Researcher: The target is an SRPBCC family protein from an Actinomycetes bacterium: MPELRPASHRRCRRAQRVYSGDRSTFAAPGARGFGISHLMGVAREAVTVRLPADRAFDLWTDLSRWATFIDGFARVERTDGSWPGEGAKLVWRSGPAGRGVVTERVVASEPGERFVTQVFEERLRGAQAVLFEPVDVESTRVDMELDYSLTHGGPLSGITDLLFIRRAQTDAIRRTLRRFATEAAEEARL

The starting nanobody, numbered sequentially, is: QVQLVETGGGLVQPGGSLRLSCAASGFTSSILMMGWARQVPGKGLEWVSYISLMGNTDYQDSVKGRFTISRDNAKSTVYLQMNSLKPEDTAVYYCATSRRFSSDIDSFSSWGQGTQVTVSS

Predicted starting complex, target first:
Amino acid sequence: MPELRPASHRRCRRAQRVYSGDRSTFAAPGARGFGISHLMGVAREAVTVRLPADRAFDLWTDLSRWATFIDGFARVERTDGSWPGEGAKLVWRSGPAGRGVVTERVVASEPGERFVTQVFEERLRGAQAVLFEPVDVESTRVDMELDYSLTHGGPLSGITDLLFIRRAQTDAIRRTLRRFATEAAEEARL
Amino acid sequence: QVQLVETGGGLVQPGGSLRLSCAASGFTSSILMMGWARQVPGKGLEWVSYISLMGNTDYQDSVKGRFTISRDNAKSTVYLQMNSLKPEDTAVYYCATSRRFSSDIDSFSSWGQGTQVTVSS
Repeated sequence: MPELRPASHRRCRRAQRVYSGDRSTFAAPGARGFGISHLMGVAREAVTVRLPADRAFDLWTDLSRWATFIDGFARVERTDGSWPGEGAKLVWRSGPAGRGVVTERVVASEPGERFVTQVFEERLRGAQAVLFEPVDVESTRVDMELDYSLTHGGPLSGITDLLFIRRAQTDAIRRTLRRFATEAAEEARL
Repeated sequence: QVQLVETGGGLVQPGGSLRLSCAASGFTSSILMMGWARQVPGKGLEWVSYISLMGNTDYQDSVKGRFTISRDNAKSTVYLQMNSLKPEDTAVYYCATSRRFSSDIDSFSSWGQGTQVTVSS
């Protein structure tokens, strides 16, 4: 088997900063044209929180706590299945001038590691991944990623709309993660 | 825990076309990103193209307009249509998948064995 050296470096530390954009790490010789590019239809941010990964996962998936950290969350309208298990569905409503009604379906639920939902709302549909990576015994890097497509628009208008929506979603993710970090710090004191 | 099988490589003349396929098996329910990288002779590994679960794509500048990536989520399969091939496209092409939506090569945890593409007159 040829030696593919994609991760020959040590990468076990470096979860301290909020990751506010995609920095290409594909820096091998000949990496021309890969500068600052990232997927136009992906919004993402990261934060380090002061909880172990399993507890951060439990806090994230606790719907009774969503009003304290999910940007724009007003209330749960309906749940089906056994949240946060795979296949569970959630319908929630945002506040005024928000996202309207949001439907989420759990695609992957890996306690302390990864939580993936399909998301449907008026302007977009997508997949949302929340990743939990231990930094040390009492803290965790939480990455929130939204891979989306718009429900309408032409090619050129679609590109412009994708980038506009990406900025808005990135800001919403950042607000959510900031609030989650605050909630995690409060949870750690209990 | 994901196995990847590439097909479609071969020898082709400059200006020709090839279509690469890569089928994933095993723990495929968690695959979020799929993509293609290549090992050009005398150079390191470089990204060619990747595609997200929702179909968001990006391409290395040198292949934009000539290569098209696509995926079939029901079959857990990714394709690379390579048109207007040039001698500098000669490489071993590898399929890869990731459990997150990052373009960071370190996030791609599953890799295929590679398929040789040779563009020569």

Modeller: All structures and binding effects here are predicted, not measured.

Researcher: Is M34F+D104S likely to gain or lose affinity? Neither binder residue has a steady target contact.

Modeller: Likely neither; affinity probably holds. The replacements make no lasting contact either, and the starting design remains the parent.

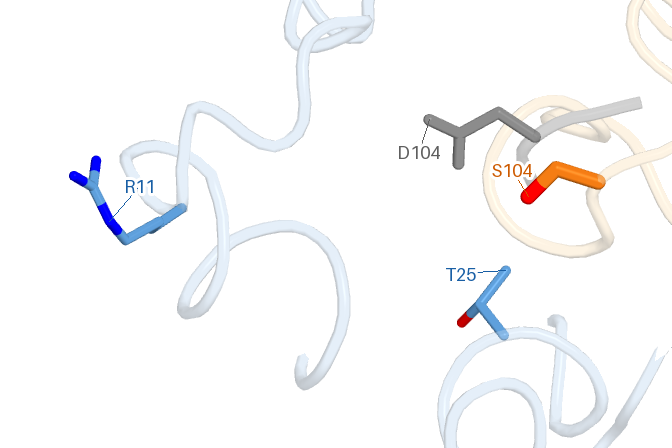
D104S near target R11 and T25, with the old side chain gray, the new one orange and target residues blue. Only one of the repeated predictions is pictured each time, with dashes for its possible hydrogen bonds; only those that persist from model to model count as bonds in the text.

Researcher: Binder S29 grazes target V107, S30 grazes E110 and R114, and S102 hydrogen-bonds to R44. Does S29G+S30A+S102E bind less well than the parent?

Modeller: No, about as well in the predictions. A30 gains a backbone hydrogen bond to target R114 while E102 loses the bond to R44, possibly an even trade. The parent stays.

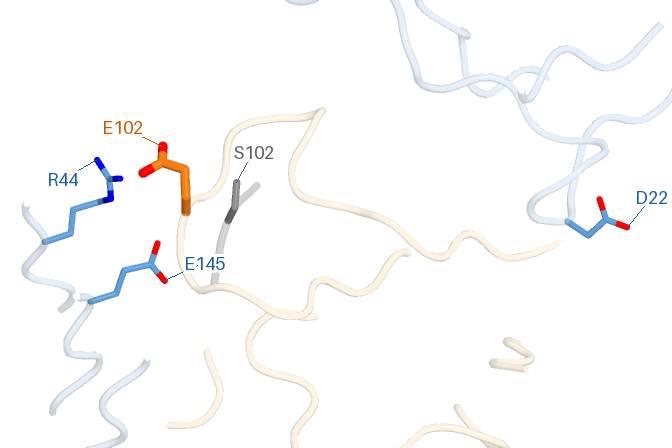
S102E near target D22, R44 and E145.

Researcher: Does S30Q, at that serine beside target E110 and R114, weaken binding?

Modeller: No, predicted binding looks unaffected. Glutamine only brushes the same residues and is not kept.

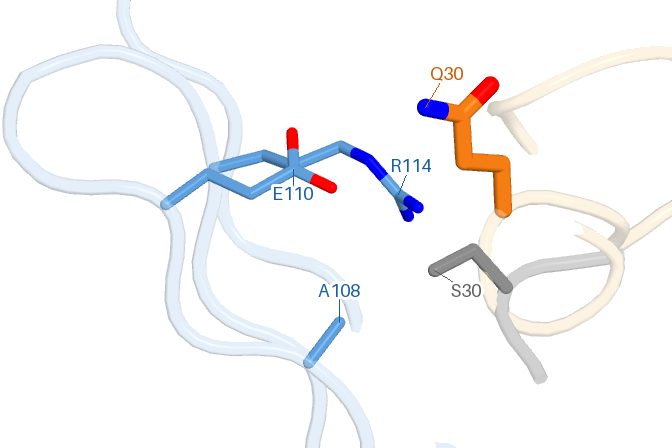
S30Q near target A108, E110 and R114.

Researcher: Binder M33 rests against target L39. How would M33Y change the interaction?

Modeller: It would likely weaken it. Y33 only skims target V42 and D147, and the shifted binder loses packing against F34 and L39, perhaps to accommodate the rigid ring. The parent stands.

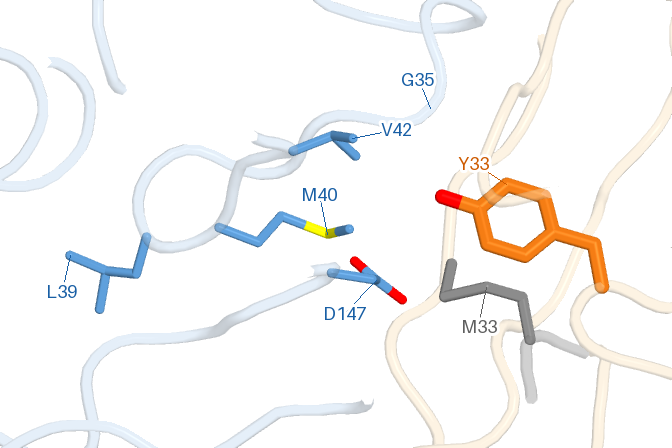
M33Y near target L39, V42 and D147.

Researcher: Is S30L likely to gain or lose affinity, given serine's light contact with target E110 and R114?

Modeller: Likely to gain. Leucine packs against target V107 and V116 and makes a backbone hydrogen bond to R114. Covering those hydrophobic valines seems to outweigh packing lost at target F34 and L39. This becomes the parent.

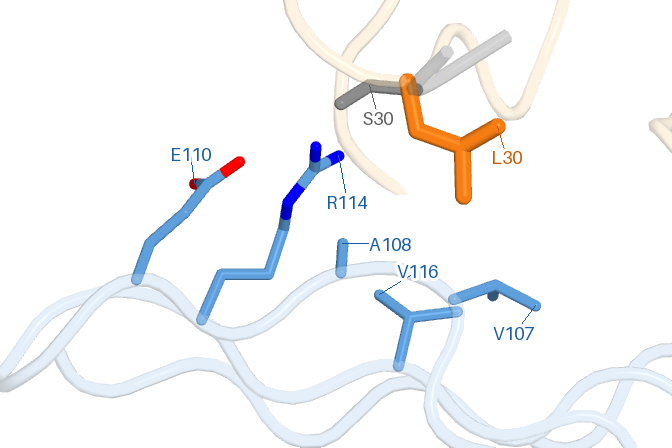
S30L near target V107, R114 and V116.

Researcher: Binder R100 lies against target L131, near the like charge of R44. Does R100W bind less well?

Modeller: Yes, predicted binding is far weaker. Tryptophan contacts target L131, D143 and E145, but that acidic pair probably prefers a positive partner. Arginine stays.

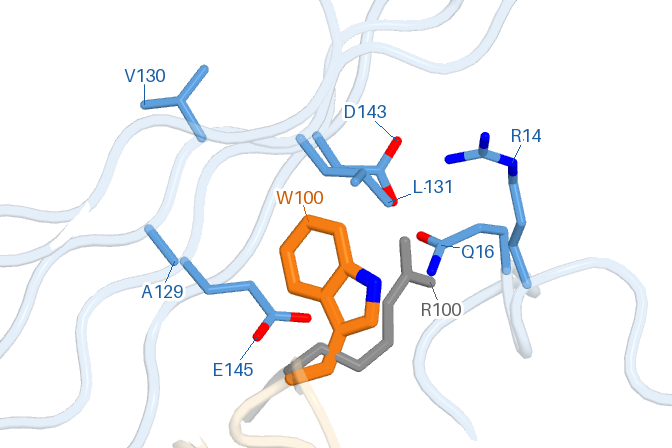
R100W near target L131, D143 and E145.

Researcher: Binder L32 brushes target R114, V116 and A129, and L53 has a backbone hydrogen bond to D147. Does L32D+L53M weaken binding?

Modeller: Yes, greatly in the predictions, so it is dropped. D32 forms a salt bridge with target R114 and M53 meets Q118, but binder R99 loses its backbone bond to R114. A charge beside hydrophobic residues may be costly, though neither mutation is isolated.

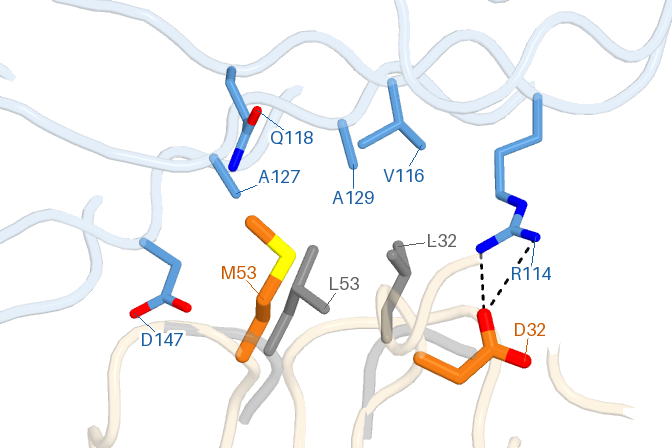
L32D+L53M near target R114, V116, Q118 and D147.

Researcher: How would L53R alone, at that backbone link to target D147, change the interaction?

Modeller: It would be expected to weaken it greatly. No reliable bound arrangement emerges, so contacts cannot explain why. Leucine stays.

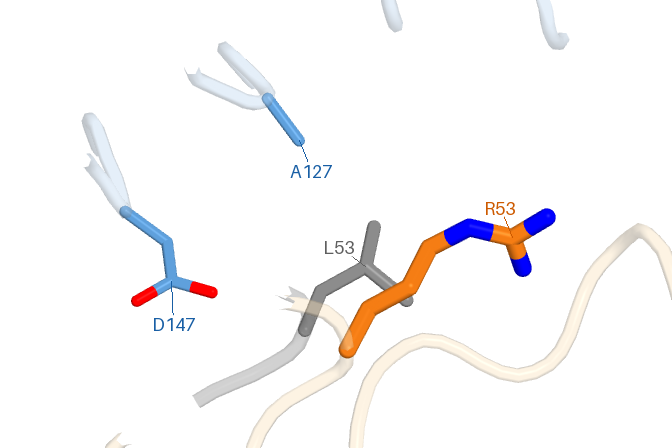
L53R near target A127 and D147.

Researcher: Is L53V+F101A+I105F likely to gain or lose affinity? Binder L53 bonds to target D147, F101 lies across A127, A129, E145 and D147, and I105 has no steady partner.

Modeller: Likely to lose a great deal. V53 reaches target F26 and F105 reaches R11, but A101 retains only its E145 contacts. Losing the ring is a plausible cause among the three changes. The parent stands.

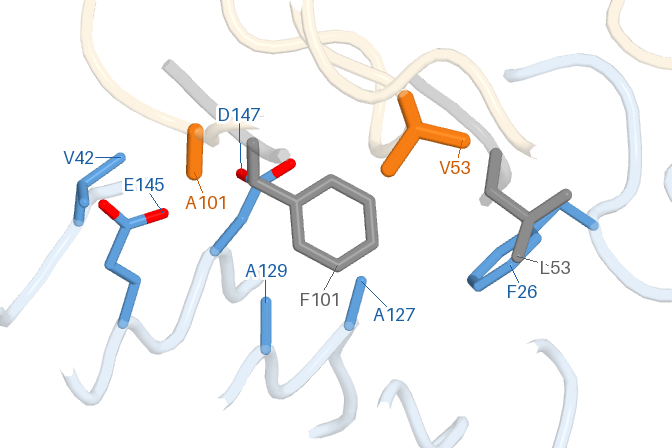
L53V+F101A near target F26, A127, A129 and E145.

Researcher: Binder L30 covers target V107 and V116. Does L30Y bind less well?

Modeller: Yes, far less well, as modelled. Tyrosine hydrogen-bonds to target E86 and leans on A108, E110 and R114, but gives up packing on the valines. They apparently suit the smaller, aliphatic leucine, which stays.

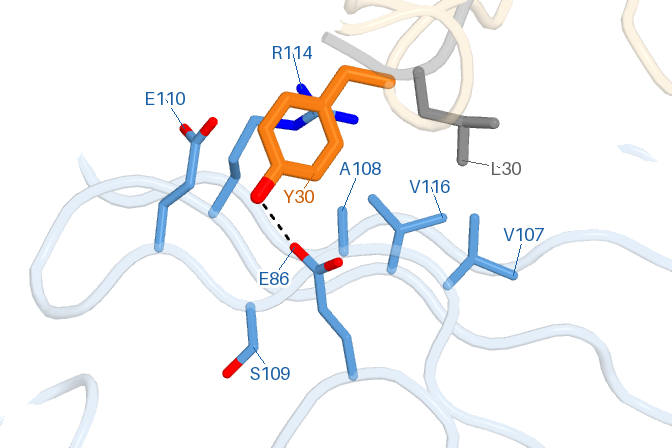
L30Y near target E86, V107, R114 and V116.

Researcher: Binder D58 has no steady contact, and S103 grazes target R23. Does D58R+S103D weaken binding?

Modeller: No, it is predicted to strengthen it. R58 lies against target F26 and D103 forms a salt bridge with R23. Binder L32 also settles onto target V116, although backbone bonds to D147 are lost. Either mutation could be responsible, and both enter the parent.

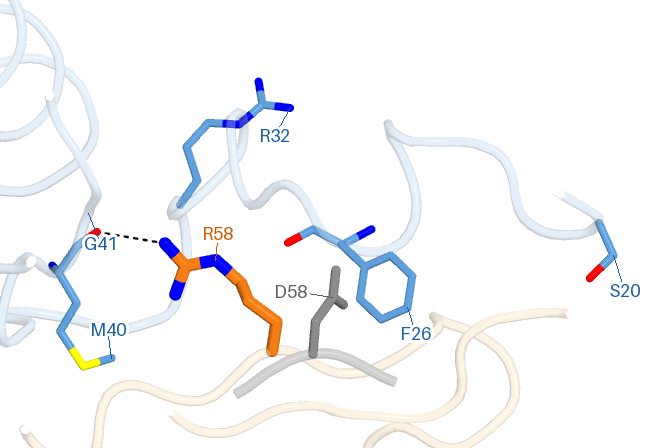
D58R near target F26, M40 and G41.

Researcher: How would M33Y+S102A+D103S change the interaction? Binder M33 now lacks a steady contact, S102 skims target R44 and E145, and D103 pairs with R23.

Modeller: It would likely strengthen it, making this the parent. S103 hydrogen-bonds to target D22, while Y33 and A102 touch the target only lightly. Tyrosine may be tolerated now because position 33 has no contact with target L39 left to lose, but no single mutation can take the credit.

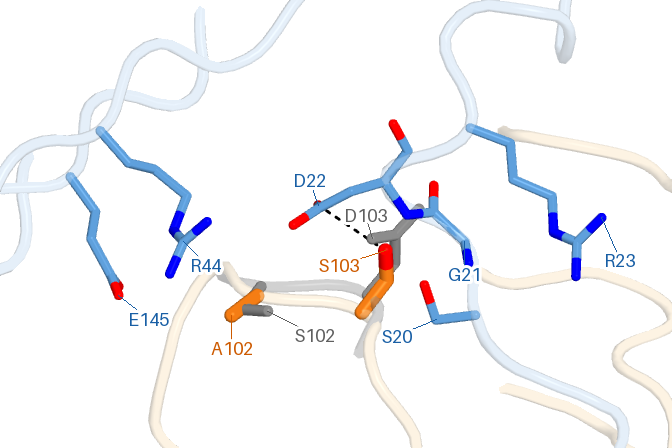
S102A+D103S near target D22, R23, R44 and E145.

Researcher: Binder R99 forms a salt bridge with target E110, S103 bonds to D22, and D104 rests on Y19. Is R99I+S103N+D104E likely to gain or lose affinity?

Modeller: Likely to lose heavily. N103 bonds to target R44, but all three of those contacts disappear, as does binder R100's salt bridge to target D143. The lost charge pairs may explain much of it. The parent stays.

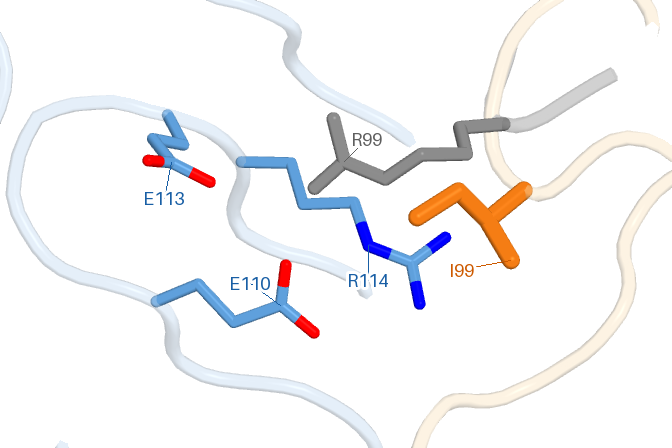
R99I near target E110, E113 and R114.

Researcher: Binder Y33 brushes target V42 and D147, R58 now grazes F26 and M40 through V42, and A102 skims R44 and E145. Does Y33G+R58D+A102S bind less well?

Modeller: Yes, computed binding is much weaker, so it is discarded. G33 has no steady contact, D58 just reaches target S20, and S102 meets R44. Binder L30 slips off target V107 and A108, suggesting that lightly touching residues help set the pose.

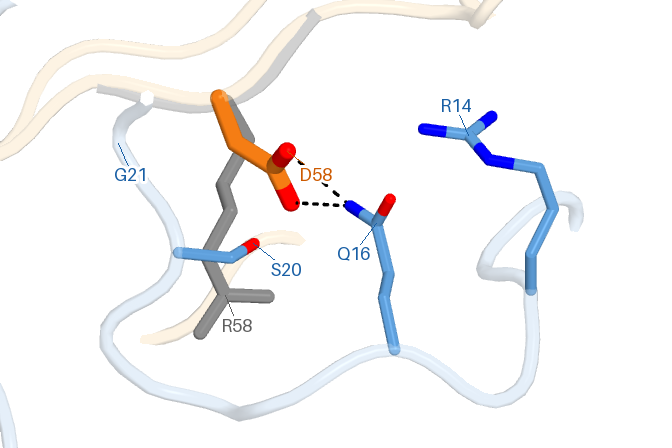
R58D near target S20 and G21, with the old binder laid onto the new pose.

Researcher: Does Y50W+F101S+D104Y weaken binding? Binder Y50 has no steady partner, F101 covers target A127, A129, E145 and D147, and D104 contacts Y19.

Modeller: Yes, sharply in the predictions, and the binder sits differently. W50 finds no steady contact, S101 grazes target L131 and E145, and Y104 grazes L4. Removing the F101 ring is again a suspect, though not isolated. The parent stands.

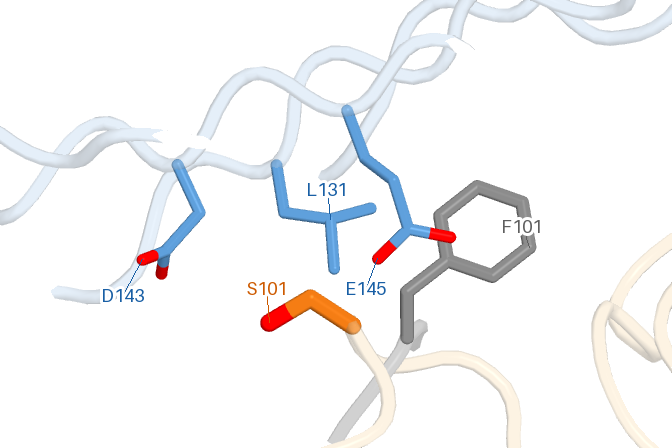
F101S near target L131, D143 and E145, with the old binder laid onto the new pose.

Researcher: Binder L30 covers target V107, A108 and V116, A102 skims R44 and E145, and S103 bonds to D22. How would L30S+A102S+S103R change the interaction?

Modeller: It would likely weaken it greatly, so it is not kept. S30 hydrogen-bonds to target R114 but loses the hydrophobic packing, S102 grazes R44, and R103 has no steady partner. Leucine's earlier benefit suggests its removal contributes.

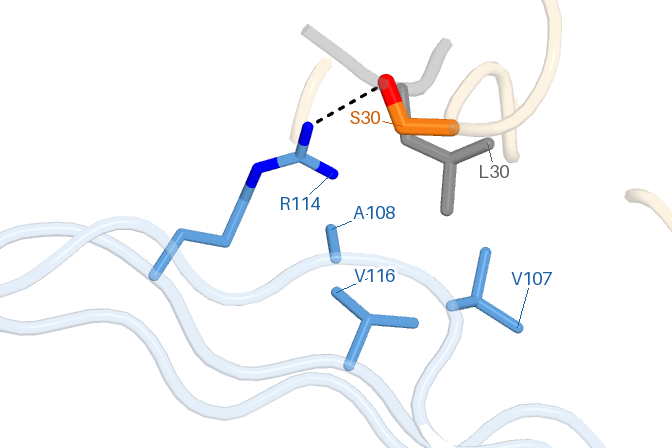
L30S near target V107, A108, R114 and V116.

Researcher: Which design is best overall?

Modeller: The mutant carrying S30L+M33Y+D58R+S102A, predicted to bind far better than the start: QVQLVETGGGLVQPGGSLRLSCAASGFTSLILYMGWARQVPGKGLEWVSYISLMGNTRYQDSVKGRFTISRDNAKSTVYLQMNSLKPEDTAVYYCATSRRFASDIDSFSSWGQGTQVTVSS

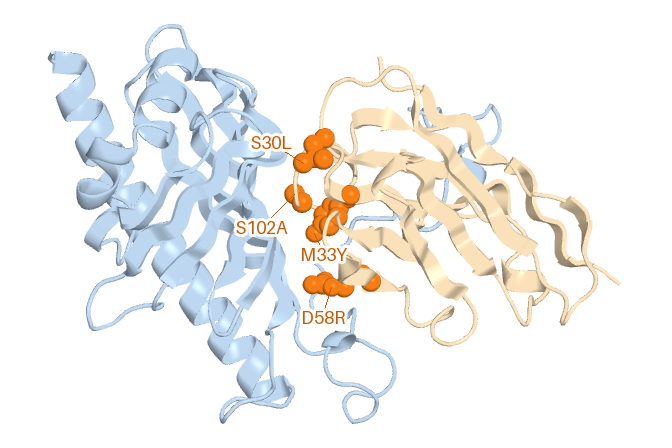
The final complex, target pale blue and binder pale orange, with side chains that differ from the start as orange spheres.

Researcher: What does this target want from a binder?

Modeller: The predictions favor hydrophobic packing on its strands, flanked by matched charges. In CDR1, the clearest preference is leucine at 30, against target V107, A108 and V116, with L32 alongside. In CDR3, they favor an aromatic F101 over target A127 and A129, positive R100 beside D143 and E145, and R99 beside E110, though 99 and 101 change only in combinations.

In CDR2, S52 and N56 hydrogen-bond to target D147 and M54 covers Q118, G126 and A127, but no mutant probes them. Binder Y33, R58 and A102 are supported only in combinations.

The predictions argue against tyrosine at binder position 30, arginine at 53 and tryptophan at 100, and more tentatively against an acid at 32 or a small residue at 101.